Client: The target is the anti-sigma factor antagonist from Ichthyocystis: MGWTEGIEDGAYVVHLSDRLDGASASDFERVVTLVADGNHTKVILDMSDLMYISSAGLRVILLLGKKVRSMKGVLVLAALSNMVHEIFDVSGFLSLFPIANNLEEAKKICSDDGE

The starting nanobody is: QVQLVESGGGLVQAGGSLRLSCAASGSIEDALKMGWYRQAPGKQRELVAAIALFGKINYADSVKGRFTISRDNAKNTVYLQMNSLKPGDTAVYYCNLLLLRPDGTVDYWGQGTQVTVSS

Predicted structure:
């Protein structure tokens, strides 16, 4: 299992690890259900330990983002490695979500204070 | 191991149109980026048009408004509609596919199709 989750400072934070591909991307779809059932409108993906993401992984994050947006919320992607950032850039994914350098910056984005 | 086969090139008079096709031997639905490059004799290969997995499209400045890239995932094919062709568009046009692999990204290239625009 390549992810864990919990509430941190009022945001629903999902910590990704290792790889988001094939089977782990399918399992990650449960996060969409958890977000919907819990009415989580402030969602952060912490990617600091994520080493690789496939096209299946990108699509499941897009699915999550669409769900959060339908709930009038925000999905923030945090702490991308250089490789993951490049994959997001070349696939046209990078402009779809707010990007934060680290988890604390992502929490600020979610706070609605702007800071 | 994706095979890319270009077609639709040929000789055309200035002001004319051509439609290039690039058929892939496998699904293109999850390719990170697909596109067209061209190379004229004595020049470096240059980007013409690219379409990303999530729909972002980039064109070279020299072809904007005249060329249109599109894709048909059901047919595993990417197209380049070339209108208002100029002699400066004469080149070999190559199809390109950028695919993710476990160890990084890999470019696949077709063998190219000649486009010649006469004045």
């Amino acid at each position: 299992m390549g992810w864990t989750e919990g509430i941190e400072d009022g945001a629903y934070v999902v910590h990704l690890s290792d790889r988001l591909d094939g089977a782990s991307a399918s399992d990650f779809e449960r996060v969409v259900t958890l977000v919907a059932d819990g009415n989580h409108t402030k969602v952060i993906l912490d990617m600091s330990d994520l080493m690789y993401i496939s096209s299946a992984g990108l699509r499941v994050i897009l699915l999550l983002g669409k769900k959060v947006r339908s709930m009038k919320g925000v999905l923030v992607l945090a702490a991308l490695s250089n490789m993951v950032h490049e994959i997001f850039d070349v696939s046209g994914f990078l402009s779809l979500f707010p990007i934060a350098n680290n988890l604390e910056e992502a929490k600020k984005i979610c706070s609605d204070d702007g800071e | 191991q994706v095979q890319l086969v270009e077609s639709g090139g040929g000789l055309v008079q200035a002001g004319g149109s051509l439609r290039l096709s690039c058929a892939a031997s496998g699904s293109i639905e999850d390719a990170l980026k697909m596109g067209w490059y061209r190379q004229a004799p004595g020049k470096q290969r240059e980007l013409v048009a690219a379409i990303a997995l999530f729909g972002k499209i980039n064109y070279a400045d020299s072809v904007k408004g005249r060329f249109t890239i599109s894709r048909d995932n059901a047919k595993n094919t990417v197209y380049l509609q070339m209108n208002s062709l100029k002699p400066g568009d004469t080149a070999v046009y190559y199809c390109n596919l950028l695919l993710l692999r476990p160890d990084g990204t890999v470019d696949y290239w077709g063998q190219g199709t000649q486009v010649t625009v006469s004045s």

Consultant: All structures here come from modelling, and every effect on binding is a prediction drawn from them, not a measurement.

Client: Numbering each chain sequentially, what does the binder mutation E29M do?

Consultant: E29, in CDR1, hydrogen-bonds through its backbone to the target's R59. The variant ranks about level with the starting design, which remains the reference, the best design so far. M29 keeps the same bond, probably because a backbone contact asks little of the side chain.

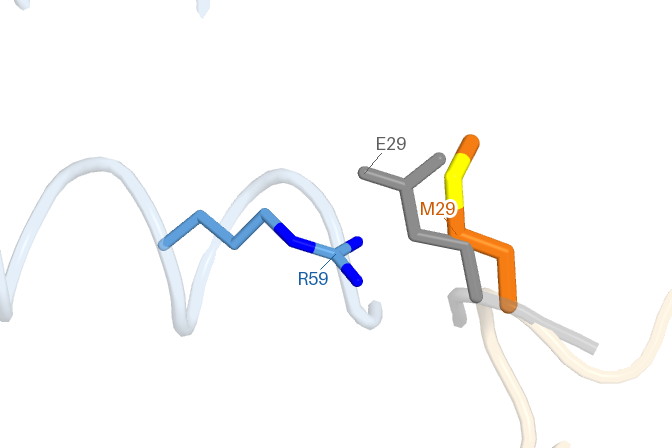
E29M beside target R59, with the old side chain in gray, the new one in orange and the target in blue. Each close-up shows one of several predicted models, with close polar atoms joined by dashes; some don't hold up in repeat predictions, and the text doesn't count them.

Client: What about D30Q with G104W?

Consultant: D30, in CDR1, rests against target S55 and forms a salt bridge with R59, while G104, in CDR3, grazes target M83. Computed binding goes down sharply. The variant has no reliable placement on the target. Losing the charge pair or replacing glycine with a bulky ring could each be responsible.

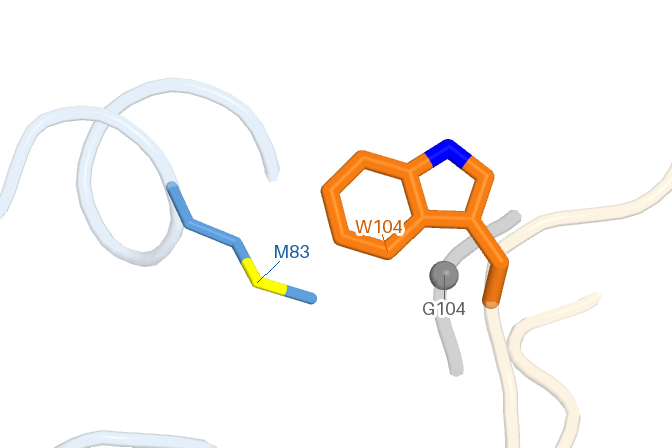
G104W near target M83, with the variant laid onto the reference's pose.

Client: How does F54Y fare alongside P102L?

Consultant: F54, in CDR2, sits among target L58, L62, S91, G92 and F93, and shares a backbone hydrogen bond with S91. P102, in CDR3, only brushes target Y52. This variant scores below the reference. Its binding geometry is uncertain, and the effects of the two mutations cannot be separated.

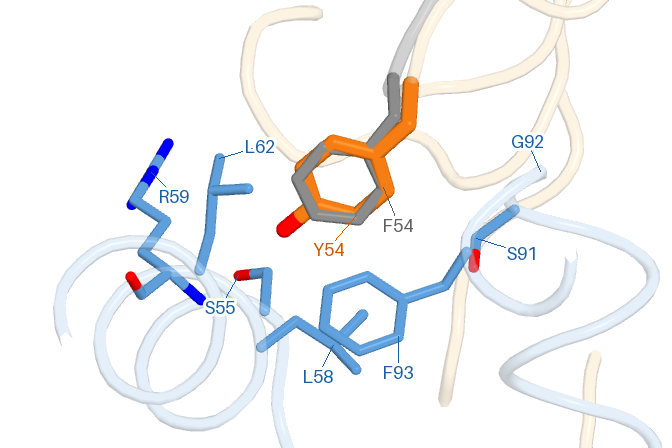
F54Y among target residues including L58, L62, S91 and F93.

Client: And E29D, L53H and F54Q together?

Consultant: E29 has its backbone bond to target R59. L53, in CDR2, lightly touches target S55, L58, R59 and S91, and F54 covers the patch around target L62 and F93. The modelled interaction gets much weaker, with no dependable pose. Polar replacements plausibly suit that largely hydrophobic surface poorly, though no single mutation can be blamed.

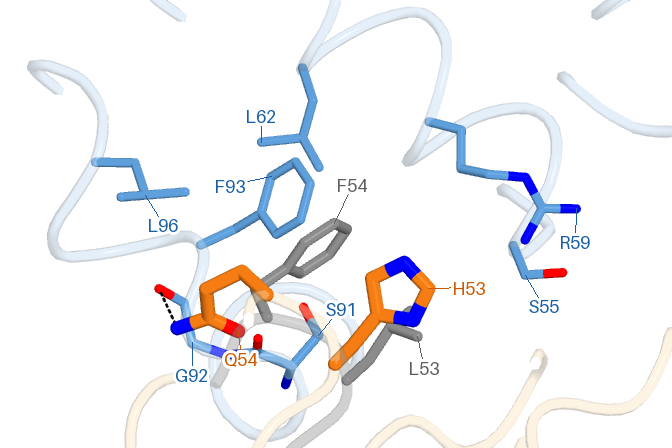
F54Q and L53H with target residues including R59, L62, S91 and F93.

Client: What happens with D30Y alone?

Consultant: D30 contacts target S55 and pairs with the positive charge of R59. With tyrosine there, the design ranks worse. Y30 lies against both residues and makes a backbone hydrogen bond to S55, but the salt bridge is gone. That suggests the negative charge is worth more here than added packing.

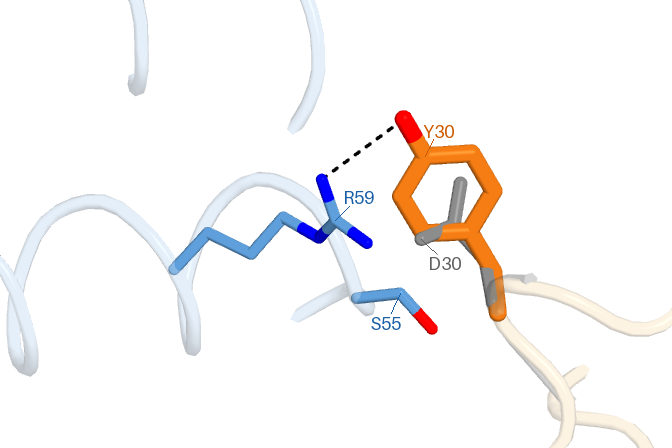
D30Y next to target S55 and R59.

Client: And P102S?

Consultant: P102 makes only glancing contact with target Y52. Computed binding is essentially unchanged, so the reference stays. S102 skims target R19 and Y52, and the binder's F54 picks up target L96. Neither proline nor serine seems to contribute much at this position.

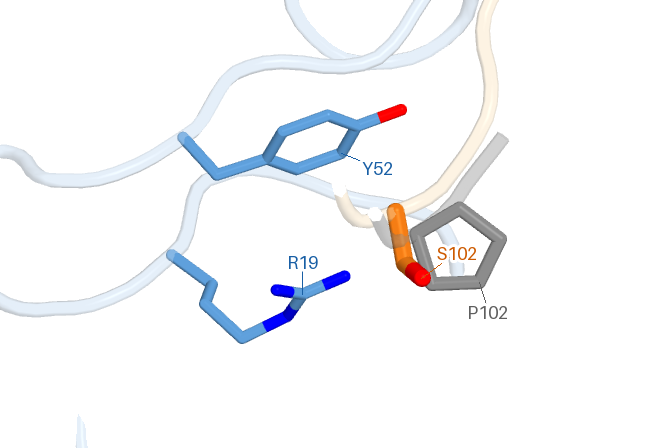
P102S near target R19 and Y52.

Client: What does pairing L32I with F54Y do?

Consultant: L32, in CDR1, leans on target I87 and V90, while F54 occupies the patch around target L62 and F93. The pair scores below the reference. No trustworthy pose emerges, so contacts cannot explain the loss. Both mutations are chemically modest: one moves a branch closer to the backbone, and the other adds a hydroxyl.

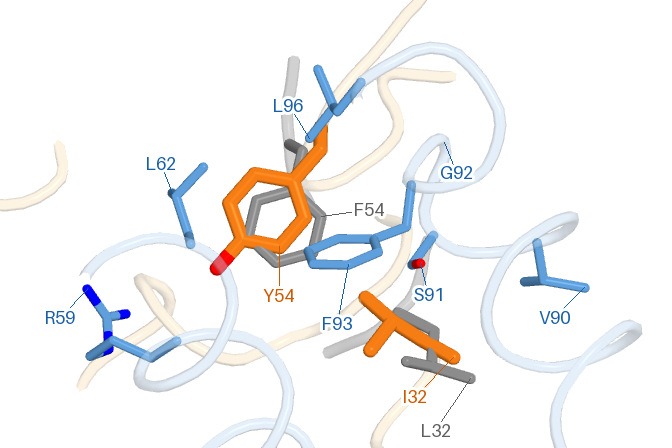
F54Y and L32I with target residues including L62, V90, S91 and F93.

Client: How about L98F, R101W and P102V, all in CDR3?

Consultant: L98 contacts target V90, and R101 and P102 just reach target Y52. The modelled interaction gets weaker, and the binder's placement is unresolved. The larger aromatic side chains may be hard to accommodate, or the loop may change shape without its proline.

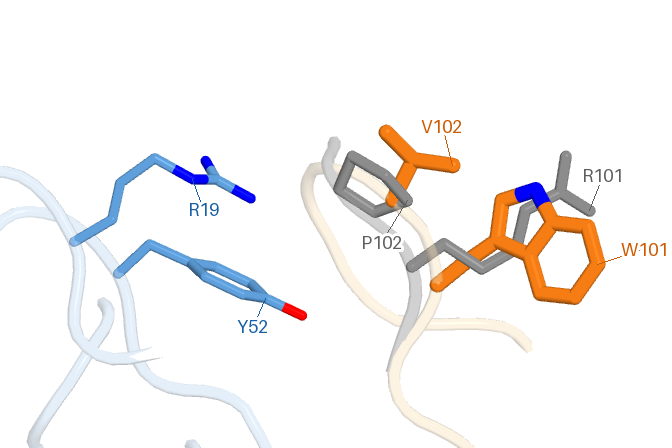
P102V and R101W near target R19 and Y52.

Client: What comes of L100N with T105V?

Consultant: Both are in CDR3. L100 lies against target S54 and I87, whereas T105 has no consistent contact. Computed binding goes up, and this variant becomes the reference. N100 touches target Y52 and I87, makes a backbone hydrogen bond to Y52, and bonds to the backbone of target I53. V105 meets target E86, and the binder's K33 now reaches target V90. An amide can satisfy exposed backbone groups as leucine cannot, which may help, but the gain belongs to the pair.

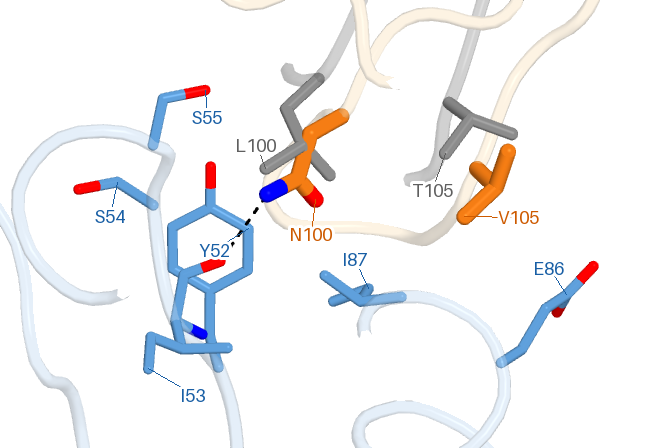
L100N and T105V with target residues including Y52, I53, E86 and I87.

Client: From there, what do L32I and L53I do?

Consultant: In this reference, L32 contacts target I87, V90 and S91, and L53 contacts target S55 and S91. The variant ranks far worse and cannot be placed with confidence. Branching near the backbone at both positions might disturb the fit in this particular sequence, but that is conjecture.

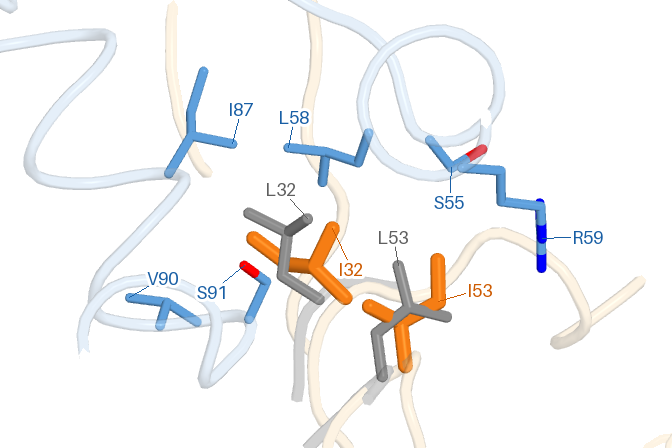
L32I and L53I with target residues including S55, I87, V90 and S91.

Client: What about combining L32I, F54Y and P102D?

Consultant: L32 touches target I87, V90 and S91; F54 meets target L58, R59, L62, S91 and F93; and P102 brushes target R19, Y52 and M83. The modelled interaction gets stronger, so all three mutations pass into the new reference.

I32 keeps target V90 and S91. Y54 retains the backbone bond to S91, drops target R59 and adds G92 and L96. D102 hydrogen-bonds to target S54 and the backbone of G22, and makes a backbone bond to R19, although it also sits against the like-charged D21. The binder's N100 exchanges packing against target Y52 and I87 for S54, and gains hydrogen bonds with Y52 and S55. V105 loses target E86.

Since L32I with F54Y scores poorly in the starting design, the polar network around N100 and D102 may make the difference, though no variant isolates it.

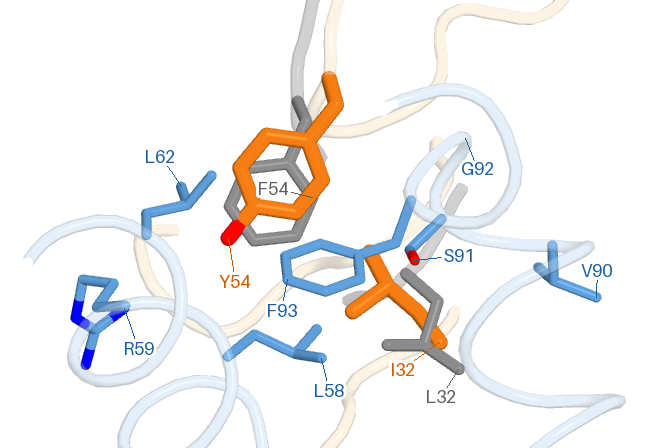
F54Y and L32I with target residues including L58, L62, V90 and S91.

Client: How does L53F with the reversion Y54F compare?

Consultant: L53 now only grazes target S91, while Y54 spans the patch from target L58 to L96. Computed binding falls a long way. F53 presses against target L58, R59 and S91, but F54 keeps only L62, S91 and L96 and lacks the backbone bond to S91. The binder's N100 also loses a bond to the backbone of target S55. A new ring at 53 may displace its neighbour, though the missing hydroxyl could matter too.

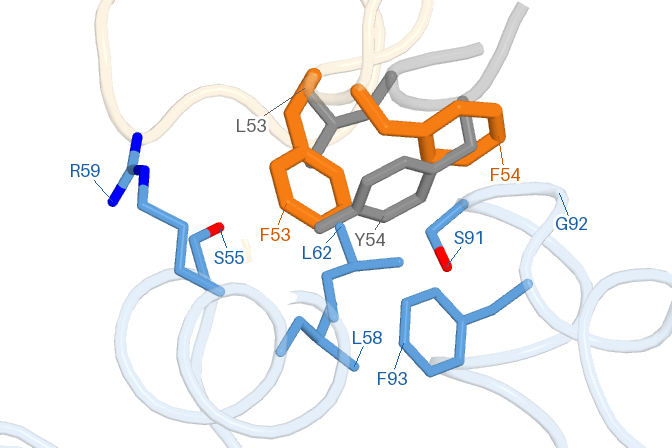
Y54F and L53F with target residues including L58, R59, L62 and S91.

Client: And L53V by itself?

Consultant: L53 has just that marginal contact with target S91. The variant scores far below the reference and yields no reliable pose. So slight a contact does not explain the drop. Perhaps the smaller valine gives too little support to the loop carrying Y54.

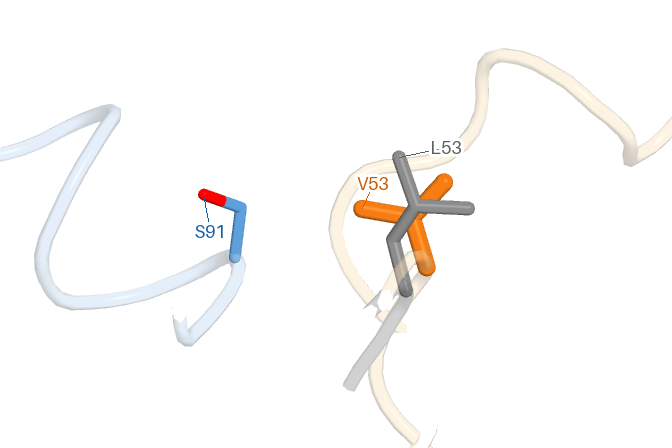
L53V near target S91, with the variant superimposed on the reference's pose.

Client: What does Y54R do?

Consultant: Y54 nestles among target L58, L62, S91, G92, F93 and L96, with its backbone bonded to S91. The modelled interaction becomes far weaker, and no convincing arrangement appears. A flexible, charged arginine is probably a poor substitute for an aromatic ring on this nonpolar patch.

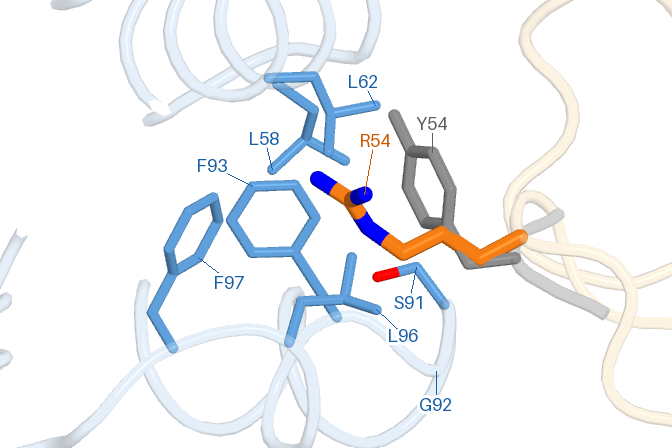
Y54R laid onto the reference's pose, with target residues including L58, L62, F93 and L96.

Client: What about E29K, A52I and D102S?

Consultant: E29 lightly touches target R59, A52 in CDR2 sits against target S91, and D102 bonds to target R19, G22 and S54. This combination ranks much worse, leaving the new contacts uncertain. Lysine could repel R59, isoleucine could crowd S91, and serine could give up some of the aspartate's bonds, but their shares are unknown.

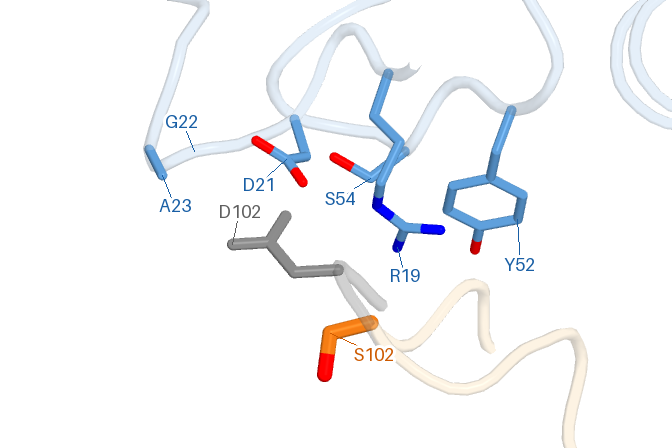
D102S laid onto the reference's pose, near target residues including R19, D21, G22 and S54.

Client: And L53I by itself?

Consultant: L53 again starts with only a faint touch on target S91. Computed binding goes up, making this the reference. I53 touches S91 just as faintly, and the binder's I32 and K33 lose target V90, so the contacts do not explain the gain. Isoleucine keeps leucine's size, unlike valine or phenylalanine, and its shape may support the loop better here. Any such benefit seems to depend on context, given the earlier large loss for L32I with L53I.

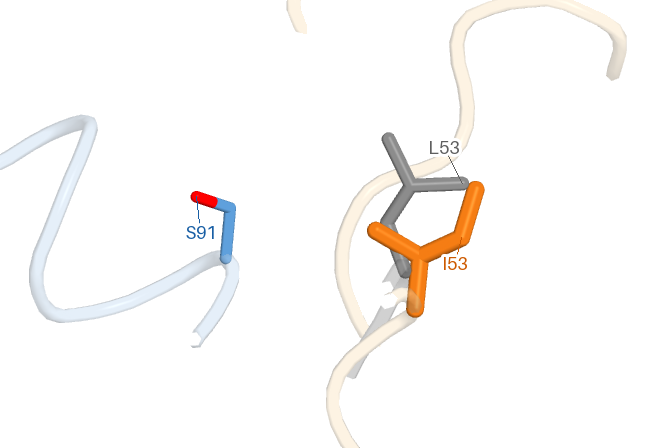
L53I beside target S91.

Client: Which design is best overall?

Consultant: The one carrying L32I, L53I, F54Y, L100N, P102D and T105V. It ranks far better than the start, and its interface is predicted with confidence. Its sequence is: QVQLVESGGGLVQAGGSLRLSCAASGSIEDAIKMGWYRQAPGKQRELVAAIAIYGKINYADSVKGRFTISRDNAKNTVYLQMNSLKPGDTAVYYCNLLLNRDDGVVDYWGQGTQVTVSS

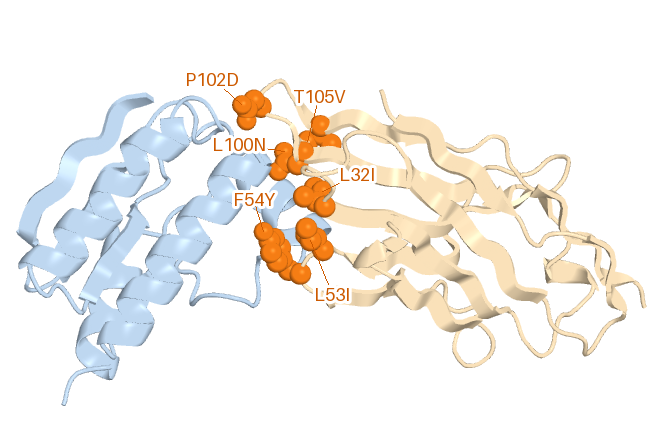
The whole final complex, with the target in pale blue, the binder in pale orange and the side chains that differ from the start as orange spheres.

Client: So what does this target want from a binder?

Consultant: The predictions favor an aromatic ring at binder position 54, tyrosine in the best design, covering target L58, L62, F93 and L96 while its backbone bonds to S91. Beside it they favor isoleucine at 53, with a small alanine retained at 52. In CDR1, they prefer an acidic residue at 30, facing target R59, which E29 also pairs with in the final model. In CDR3, they favor designs with the short polar N100 and D102, bonding along target Y52 to S55 and to R19 and G22. Around these, binder I32 meets target S91, L98 meets target V90, and K56 forms a salt bridge with target D89.

They disfavor arginine at 54, valine at 53 and giving up the charge at 30. Extra bulk at 52, 53, 98 or 104 is suspect, though it appears only in combinations. Conservative mutations at 32, 53 and 54 occur in both gains and losses, so they are best judged together with the rest of the interface.